Designing a minibinder against an archaeal hemerythrin-like domain-containing protein

Target sequence: MVDPIEIIKKEHQIIQKYISELDEMTYSVSVNVRDLSFMFKEVFRFLEQHEKKEELLFEALSDGGYEIAIEQVKFEHGDIKEKRDIVLKAINKGDEGEIKGVLHIECAELVDRIKAHILAEEGAMDKIRWDKVDKDTVEKIELLQIVPSRKLL

Starting binder sequence: SEKLEKLKKEQKRAIRRIQRKALARIKREIKAGGDPKEVRKEARKWAAEKVDKVHEEFAKKMKKL

Predicted starting complex, target first:
């Protein structure tokens, strides 16, 4: 039986590494729009897959009585998506001046938001031992077929 | 080299300082009643200009190594 909490925790480590790489790109001397576009699209694709399965898991745990603030998690995912959309829109327009501004404002905000969001989720998950989760909740979660998100990077 | 790595770290810190100043400015101006869309637009312009200057200054320093 695969521990879905460990799957989510491992994906947080991958996201933290992606965020670190994005952060490094924001202080580069020149804007390489092609590299930026590729990196952001892949990171955000991974993040989107992660968020979808995370909400399914956390909703099932919350329904089972475990301490997960599922409505706050969903709200924060919505906020992160809104910020992602702003960044992608600027990149897709291709105006280097606008992209530079967005990198230093909205992208910086997004990085900080994701870091804080992951920290809060890790705190909640640390209170839950998968081997101690009740049988009914485990059975519901097993039907979700939670598997690691696919990396392309 | 050690000198090049030190300059790269100094450049990164200078850029991060600009980012934080821009974010603080946005927060202050919106709280003071500024239009969020316009406040952000001006902050983006300001930050991009300041980071360009940092890049220029550090390019000169790196040439002298």
């Amino acid at each position: 039986m695969v521990d879905p909490i460990e799957i989510i925790k491992k994906e947080h480590q991958i996201i933290q590494k992606y965020i670190s790489e994005l952060d490094e790109m924001t202080y580069s001397v020149s804007v390489n729009v092609r590299d930026l576009s590729f990196m952001f699209k892949e990171v955000f694709r991974f993040l989107e897959q992660h968020e979808k399965k995370e909400e399914l898991l956390f909703e099932a745990l919350s329904d089972g009585g475990y301490e997960i603030a599922i409505e706050q998690v969903k709200f924060e995912h919505g906020d992160i998506k809104e910020k992602r959309d702003i960044v992608l829109k600027a990149i897709n327009k291709g105006d280097e001046g606008e992209i530079k501004g967005v990198l230093h404002i909205e992208c910086a905000e997004l990085v900080d938001r994701i870091k804080a969001h992951i920290l809060a989720e890790e705190g909640a998950m640390d209170k839950i031992r998968w081997d101690k989760v009740d049988k009914d909740t485990v059975e519901k979660i097993e039907l979700l077929q939670i598997v690691p998100s696919r990396k392309l990077l | 080299s050690e000198k090049l790595e030190k300059l790269k770290k100094e450049q990164k810190r200078a850029i991060r300082r600009i980012q934080r100043k821009a974010l603080a400015r946005i927060k202050r101006e919106i709280k003071a009643g500024g239009d969020p869309k316009e406040v952000r637009k001006e902050a983006r312009k300001w930050a991009a200009e300041k980071v360009d200057k940092v890049h220029e200054e550090f390019a000169k320093k790196m040439k002298k190594l």

Every structure and binding outcome here is a computed prediction, with no measured affinity behind it.

Assuming a variant with Ile15Leu, Leu23Arg and Arg44His were built, would it beat the starting binder? Probably not; it is predicted to fall far short. On the binder's first helix, Leu15 keeps touching target Tyr27, while Arg23 gives up a nonpolar contact with target Ile105 and pairs with target Asp112. On the second helix, His44 offers target Glu106 a hydrogen bond where arginine made a salt bridge. Binder Ile26 also leaves Ile105. Poorer coverage of that greasy side chain may matter, but no single swap can be blamed.

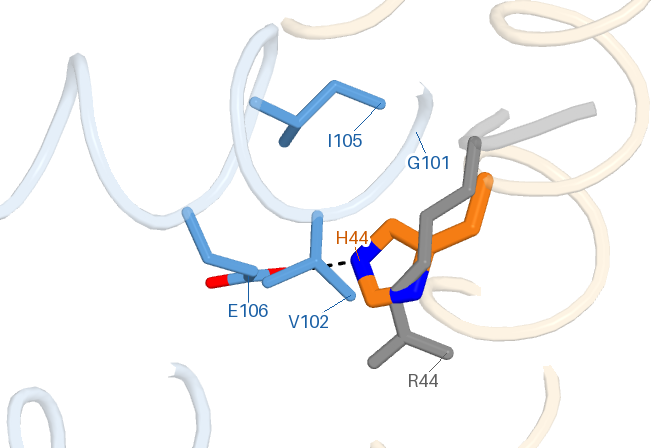
Arg44His near target Gly101, Val102, Ile105 and Glu106, with the old side chain gray, the new one orange and target residues blue. Here and below, any dashes link polar atoms that lie close in one sampled model; the text counts only contacts that most of the models share.

What is the predicted binding consequence of Arg40Asn? Decline, and a steep one. Arg40, on the binder's second helix, forms salt bridges with target Glu106 and Glu109. With asparagine, the binder cannot be placed reliably on the target, which suggests that this acidic patch needs a long, positive partner.

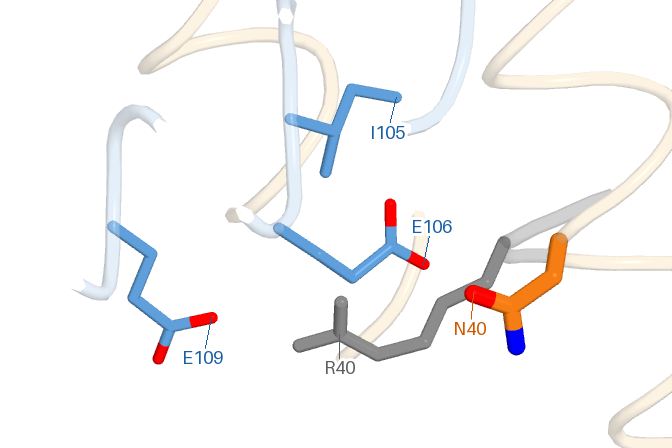
Arg40Asn with target Ile105, Glu106 and Glu109.

Is Gln19Ser an upgrade over the starting binder? Yes, it is a predicted upgrade. Gln19, on the first helix, lies against target His104 and Ala108 and hydrogen-bonds to the histidine. Serine bonds to the His104 backbone instead. The smaller side chain may let the binder settle closer: binder Ala22 now meets target Ile105, Arg16 bonds to target Thr26, and Arg44 pairs with target Glu98, although Arg40 lets go of Glu109. This becomes the best design so far.

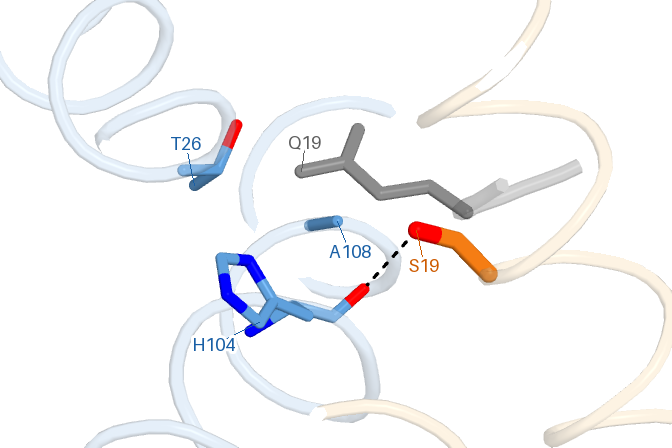
Gln19Ser with target Thr26, His104 and Ala108.

Is there any binding benefit from Leu23Gln? None; it is a predicted liability. Binder Leu23, on the first helix, rests against target Ile105 and Glu109, and glutamine keeps only the Glu109 contact. Arginine here also lost Ile105, so a nonpolar side chain seems the better partner for that isoleucine.

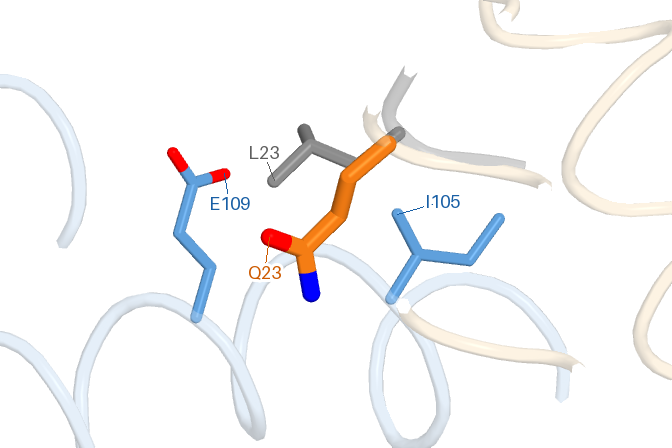
Leu23Gln with target Ile105 and Glu109.

Does His55Ser clear the bar of binding at least as well as the best design so far? No, it is predicted to miss by a wide margin. His55, on the binder's second helix, hydrogen-bonds to the backbone of target Tyr27 and leans on Val29 in the adjoining loop. Serine still touches Val29 but appears too short to make the bond. Despite new contacts elsewhere, the binder's links from Arg16 to target Thr26 and from Arg44 to target Glu98 also vanish, so His55 may help position the whole binder.

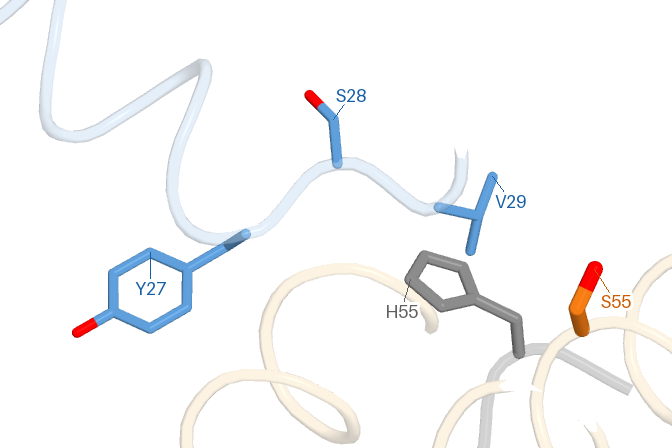
His55Ser with target Tyr27, Ser28 and Val29.

What happens to binding with Ile15Pro, Lys27Leu and His55Val together? It is predicted to get much weaker. Binder Pro15 still touches target Tyr27, but proline tends to disrupt a helix. Binder Lys27, also on the first helix, only grazed target Glu109, and leucine finds no lasting partner. Val55, like serine, keeps target Val29 but loses the backbone bond. The binder shifts position, and either the proline or the missing histidine could be responsible.

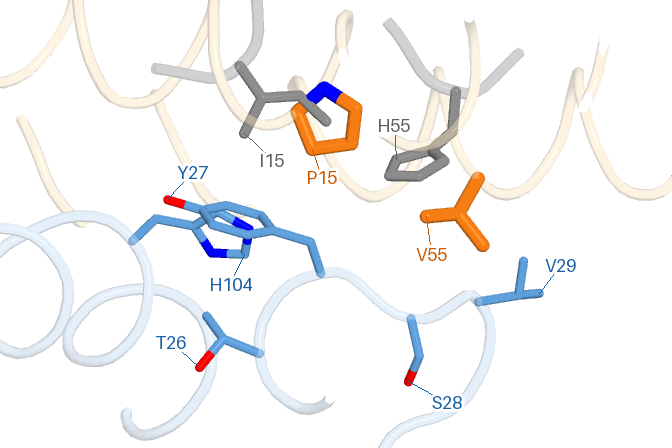
His55Val and Ile15Pro with target Thr26, Tyr27, Ser28, Val29 and His104.

If the Ala48Asn variant were made, would it outdo the best design so far? Probably not; they are predicted to be about even. Like alanine, Asn48 on the binder's second helix touches target Lys100, and it adds hydrogen bonds to the backbone of target Gly97 and Gly101. Meanwhile binder Lys12 loses its salt bridge with target Glu24, and Arg16 stops resting on target Tyr27. Gains and losses may cancel, and alanine stays.

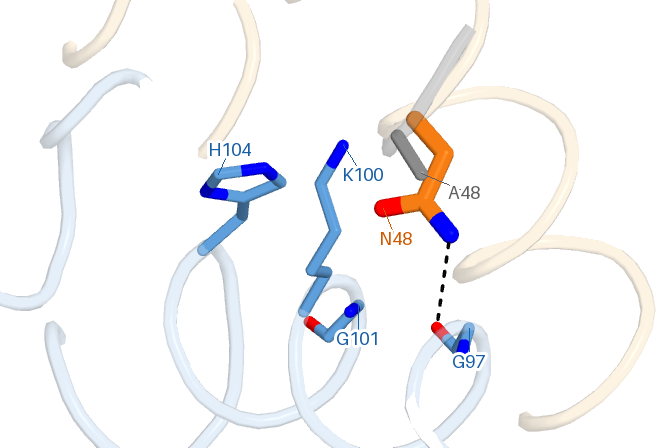
Ala48Asn with target Gly97, Lys100, Gly101 and His104.

Which word describes the predicted effect of Arg16Tyr, Ala43Leu and Val51Thr on binding? Decline, by a large margin. Arg16, on the binder's first helix, pairs with target Asp23 and hydrogen-bonds to Thr26 and Tyr27; tyrosine merely lies against Tyr27. On the second helix, Leu43 loses alanine's faint contact with target Ile105, and Thr51 replaces valine's nonpolar contact with target His104 with a hydrogen bond. The binder moves. Losing Arg16's polar network is a plausible cause, though this round does not isolate it.

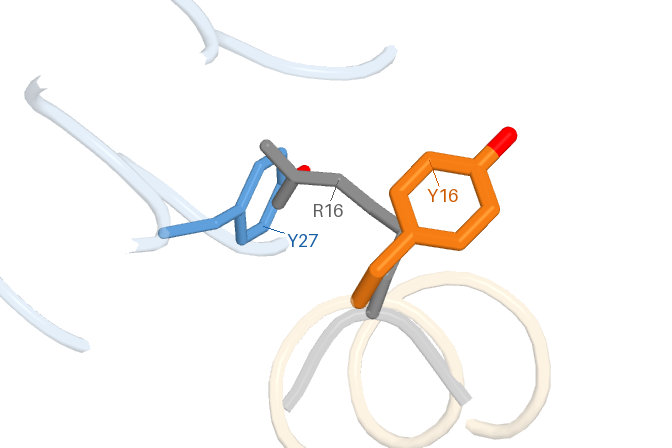
Arg16Tyr with target Tyr27, the old binder laid onto the new pose.

Is Lys12His an upgrade for binding? No, it is predicted to be a sideways move. His12, on the binder's first helix, keeps lysine's contact with target Tyr27 but drops the salt bridge with target Glu24. That bridge seems dispensable here, perhaps because binder Arg16 picks up target Ala108 and Asp112. Lysine is retained.

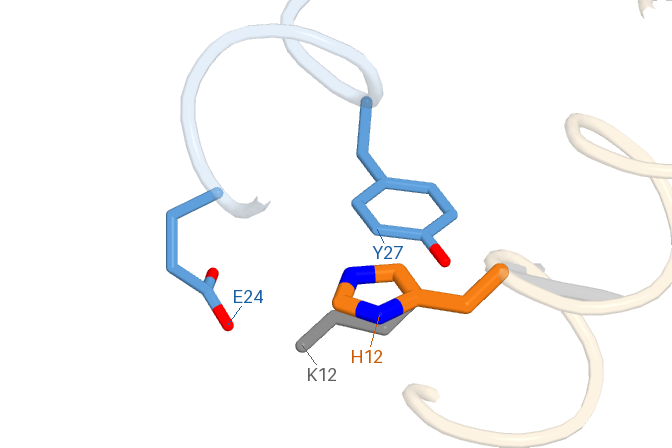
Lys12His with target Glu24 and Tyr27.

Does binding benefit from Lys37Asp, Arg44Phe and Ala47Gly? No, the set is predicted to be a serious liability. All sit on the binder's second helix. Asp37 turns a like-charge encounter with target Lys89 into a salt bridge. Phe44 covers target Gly101, Val102 and Ile105 but cannot form arginine's salt bridges with Glu98 and Glu106. Gly47 nearly loses alanine's contact with Ile105, and may loosen the helix too. The new charge pair apparently cannot offset these combined losses.

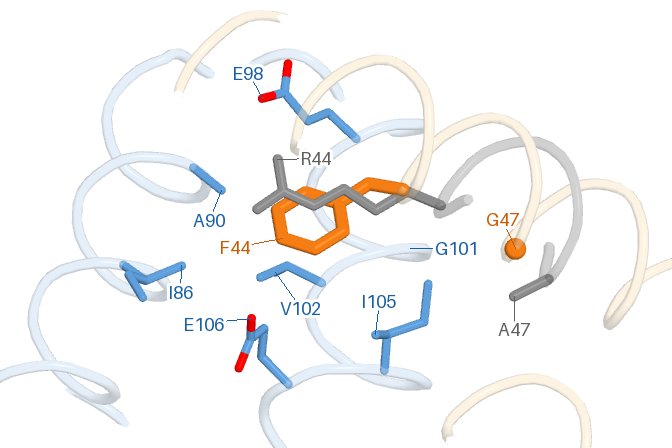
Arg44Phe and Ala47Gly with target Ile86, Ala90, Glu98, Gly101, Val102, Ile105 and Glu106.

Is Lys37Glu at least as good as the best design so far? Yes, it roughly matches it in predicted binding. Binder Glu37 replaces the repulsion from target Lys89 with a salt bridge, and binder Arg40 gains contact with target Ile86. A charge pair at the rim may be worth little because water competes for both partners. The swap is not carried forward.

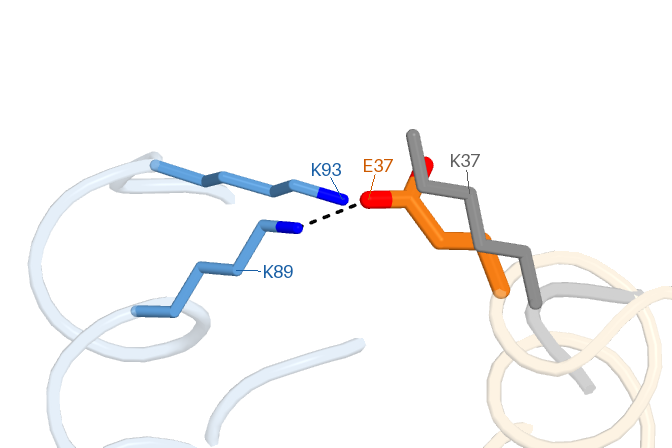
Lys37Glu with target Lys89 and Lys93.

What happens to binding if we go with Arg44Lys? It is predicted to weaken sharply. Lysine preserves the salt bridge with target Glu106 but loses Glu98 and Val102. The binder shifts, and its Ala22 and Ala47 come away from target Ile105. Positive charge alone seems insufficient; arginine's longer reach and broad, flat tip probably let it span both glutamates.

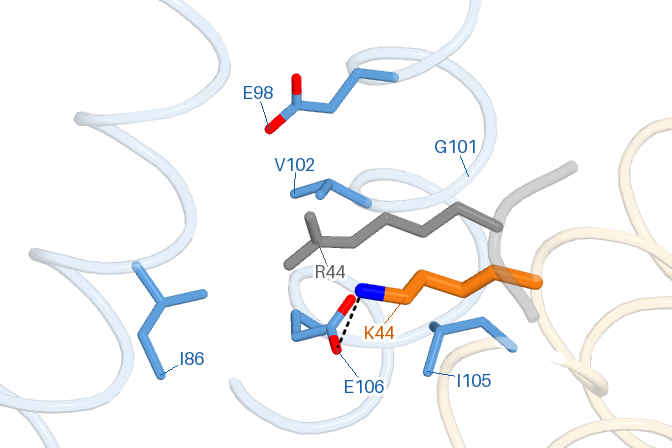
Arg44Lys with target Ile86, Glu98, Gly101, Val102, Ile105 and Glu106.

Assuming a variant with Lys12Arg, Ala22Gly and Asp52Glu were built, would it beat the best design so far? Most likely yes, according to the prediction. On the binder's first helix, Arg12 keeps lysine's contacts with target Glu24 and Tyr27, while Gly22 only brushes the target Ile105 that alanine rested on. On the second, Glu52 abandons aspartate's salt bridge with target Lys100 and skims Val29. Binder Arg40 gains target Ile86, but the contacts do not readily explain the improvement, and no one swap earns the credit. All three are carried into the new best design so far.

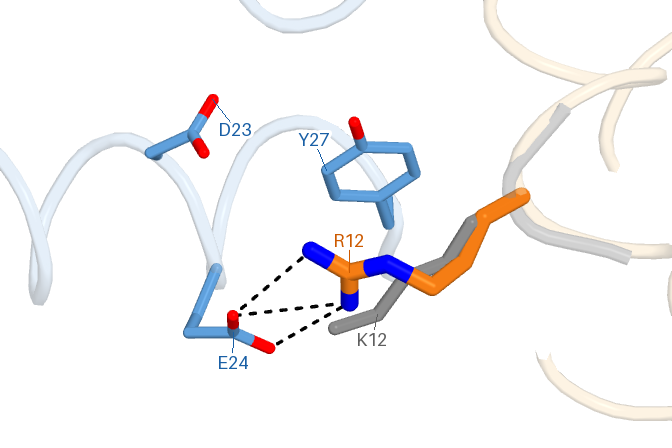
Lys12Arg with target Asp23, Glu24 and Tyr27.

What is the predicted consequence of Arg16Glu, Lys27Glu and Arg44Leu? Decline, and a severe one. No trustworthy bound arrangement emerges. The binder had Arg16 paired with target Asp23, Lys27 near target Glu109, and Arg44 paired with target Glu98 and Glu106. Removing these positive charges and adding negative ones probably suits such an acidic surface poorly.

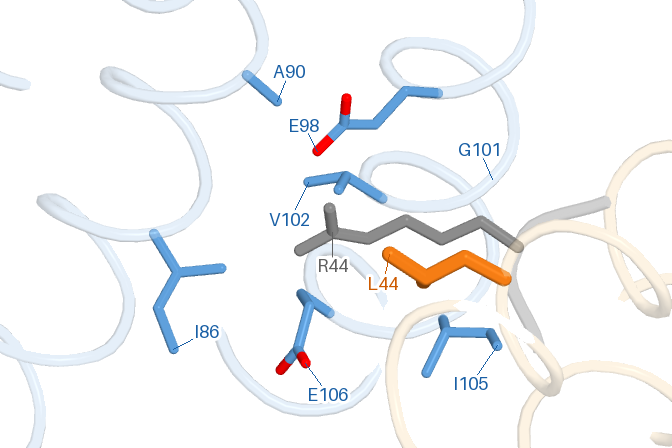
Arg44Leu with target Ile86, Ala90, Glu98, Gly101, Val102, Ile105 and Glu106.

Are Arg12Lys, Arg16Gln and Ile26Val together an upgrade? No, they are a large predicted downgrade. All lie on the binder's first helix. Lys12 keeps the same target partners as arginine. Gln16 touches target Tyr27 but loses the Asp23 salt bridge and the hydrogen bonds, and the shorter Val26 hardly reaches target Ile105. Binder Arg44 also loses target Glu98. Arg16 again looks important, though it has never been changed alone.

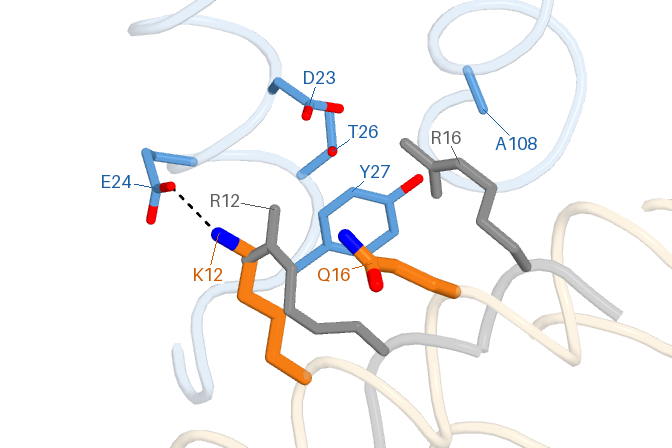
Arg16Gln and Arg12Lys with target Asp23, Glu24, Thr26, Tyr27 and Ala108.

Is there any binding benefit from Glu52Gln? No benefit and no harm are predicted. Either side chain on the binder's second helix only grazes target Val29, so the charge here seems to matter little. Glutamate stays.

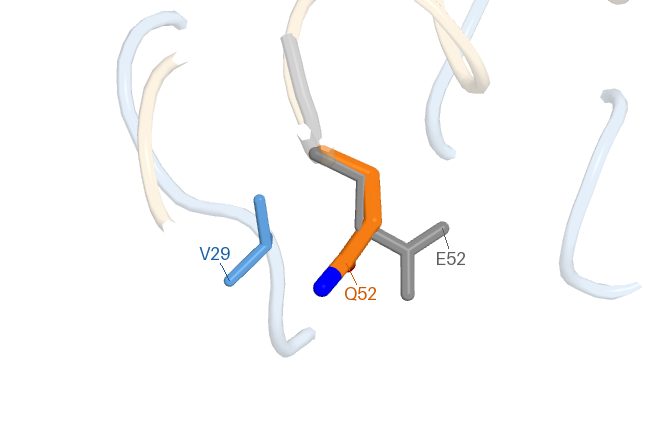
Glu52Gln with target Val29.

Does Arg44Gln clear the bar set by the best design so far? No, it is predicted to fall short. Glutamine still lies against target Gly101 and Val102, but it loses Glu98 and offers Glu106 a hydrogen bond in place of a salt bridge. Binder Arg40 also leaves target Ile86. The setback is milder than with lysine in the earlier design, again suggesting that shape and bonding pattern matter alongside charge.

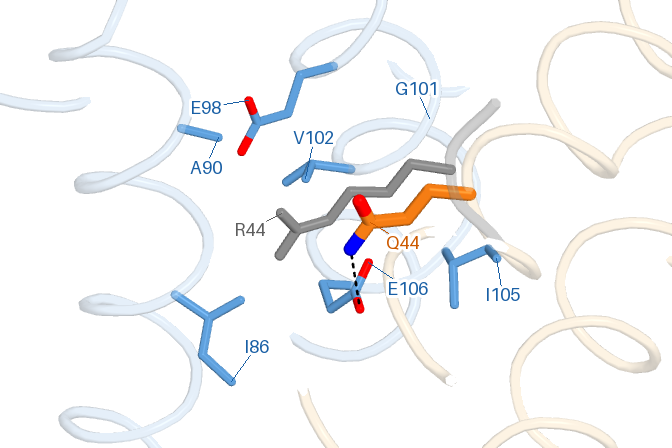
Arg44Gln with target Ile86, Ala90, Glu98, Gly101, Val102, Ile105 and Glu106.

The best design overall carries Lys12Arg, Gln19Ser, Ala22Gly and Asp52Glu. It is predicted to bind far better than the starting binder, with a confidently modelled interface.

Final binder sequence: SEKLEKLKKEQRRAIRRISRKGLARIKREIKAGGDPKEVRKEARKWAAEKVEKVHEEFAKKMKKL

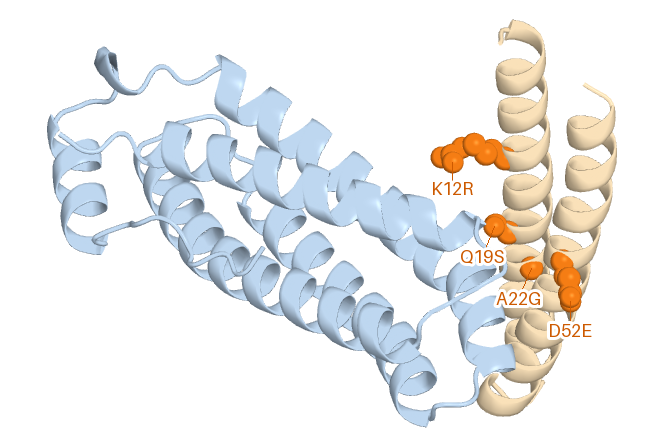
The whole final complex, with the target pale blue, the binder pale orange and the side chains that differ from the start as orange spheres.

Against this target, the predictions favor arginines facing the acidic patches: binder Arg40 at target Glu106, Arg44 between Glu98 and Glu106, and, on less direct evidence, Arg16 at Asp23, Thr26 and Tyr27. They favor nonpolar cover for target Ile105, from binder Leu23 and probably Ile26 and Ala47, while binder Ile15 and Val51 rest on target Tyr27 and His104. A small serine at binder position 19 suits the backbone of target His104, and histidine at 55 suits the backbone of target Tyr27.

Binder positions 12, 37, 48 and 52 appear more tolerant, and extra polar contacts at 37 or 48 bring no predicted gain. The predictions argue against replacing the key arginines, even with lysine at 44, putting a polar side chain at 23, shortening His55, or turning negative charges toward the target's acidic patches.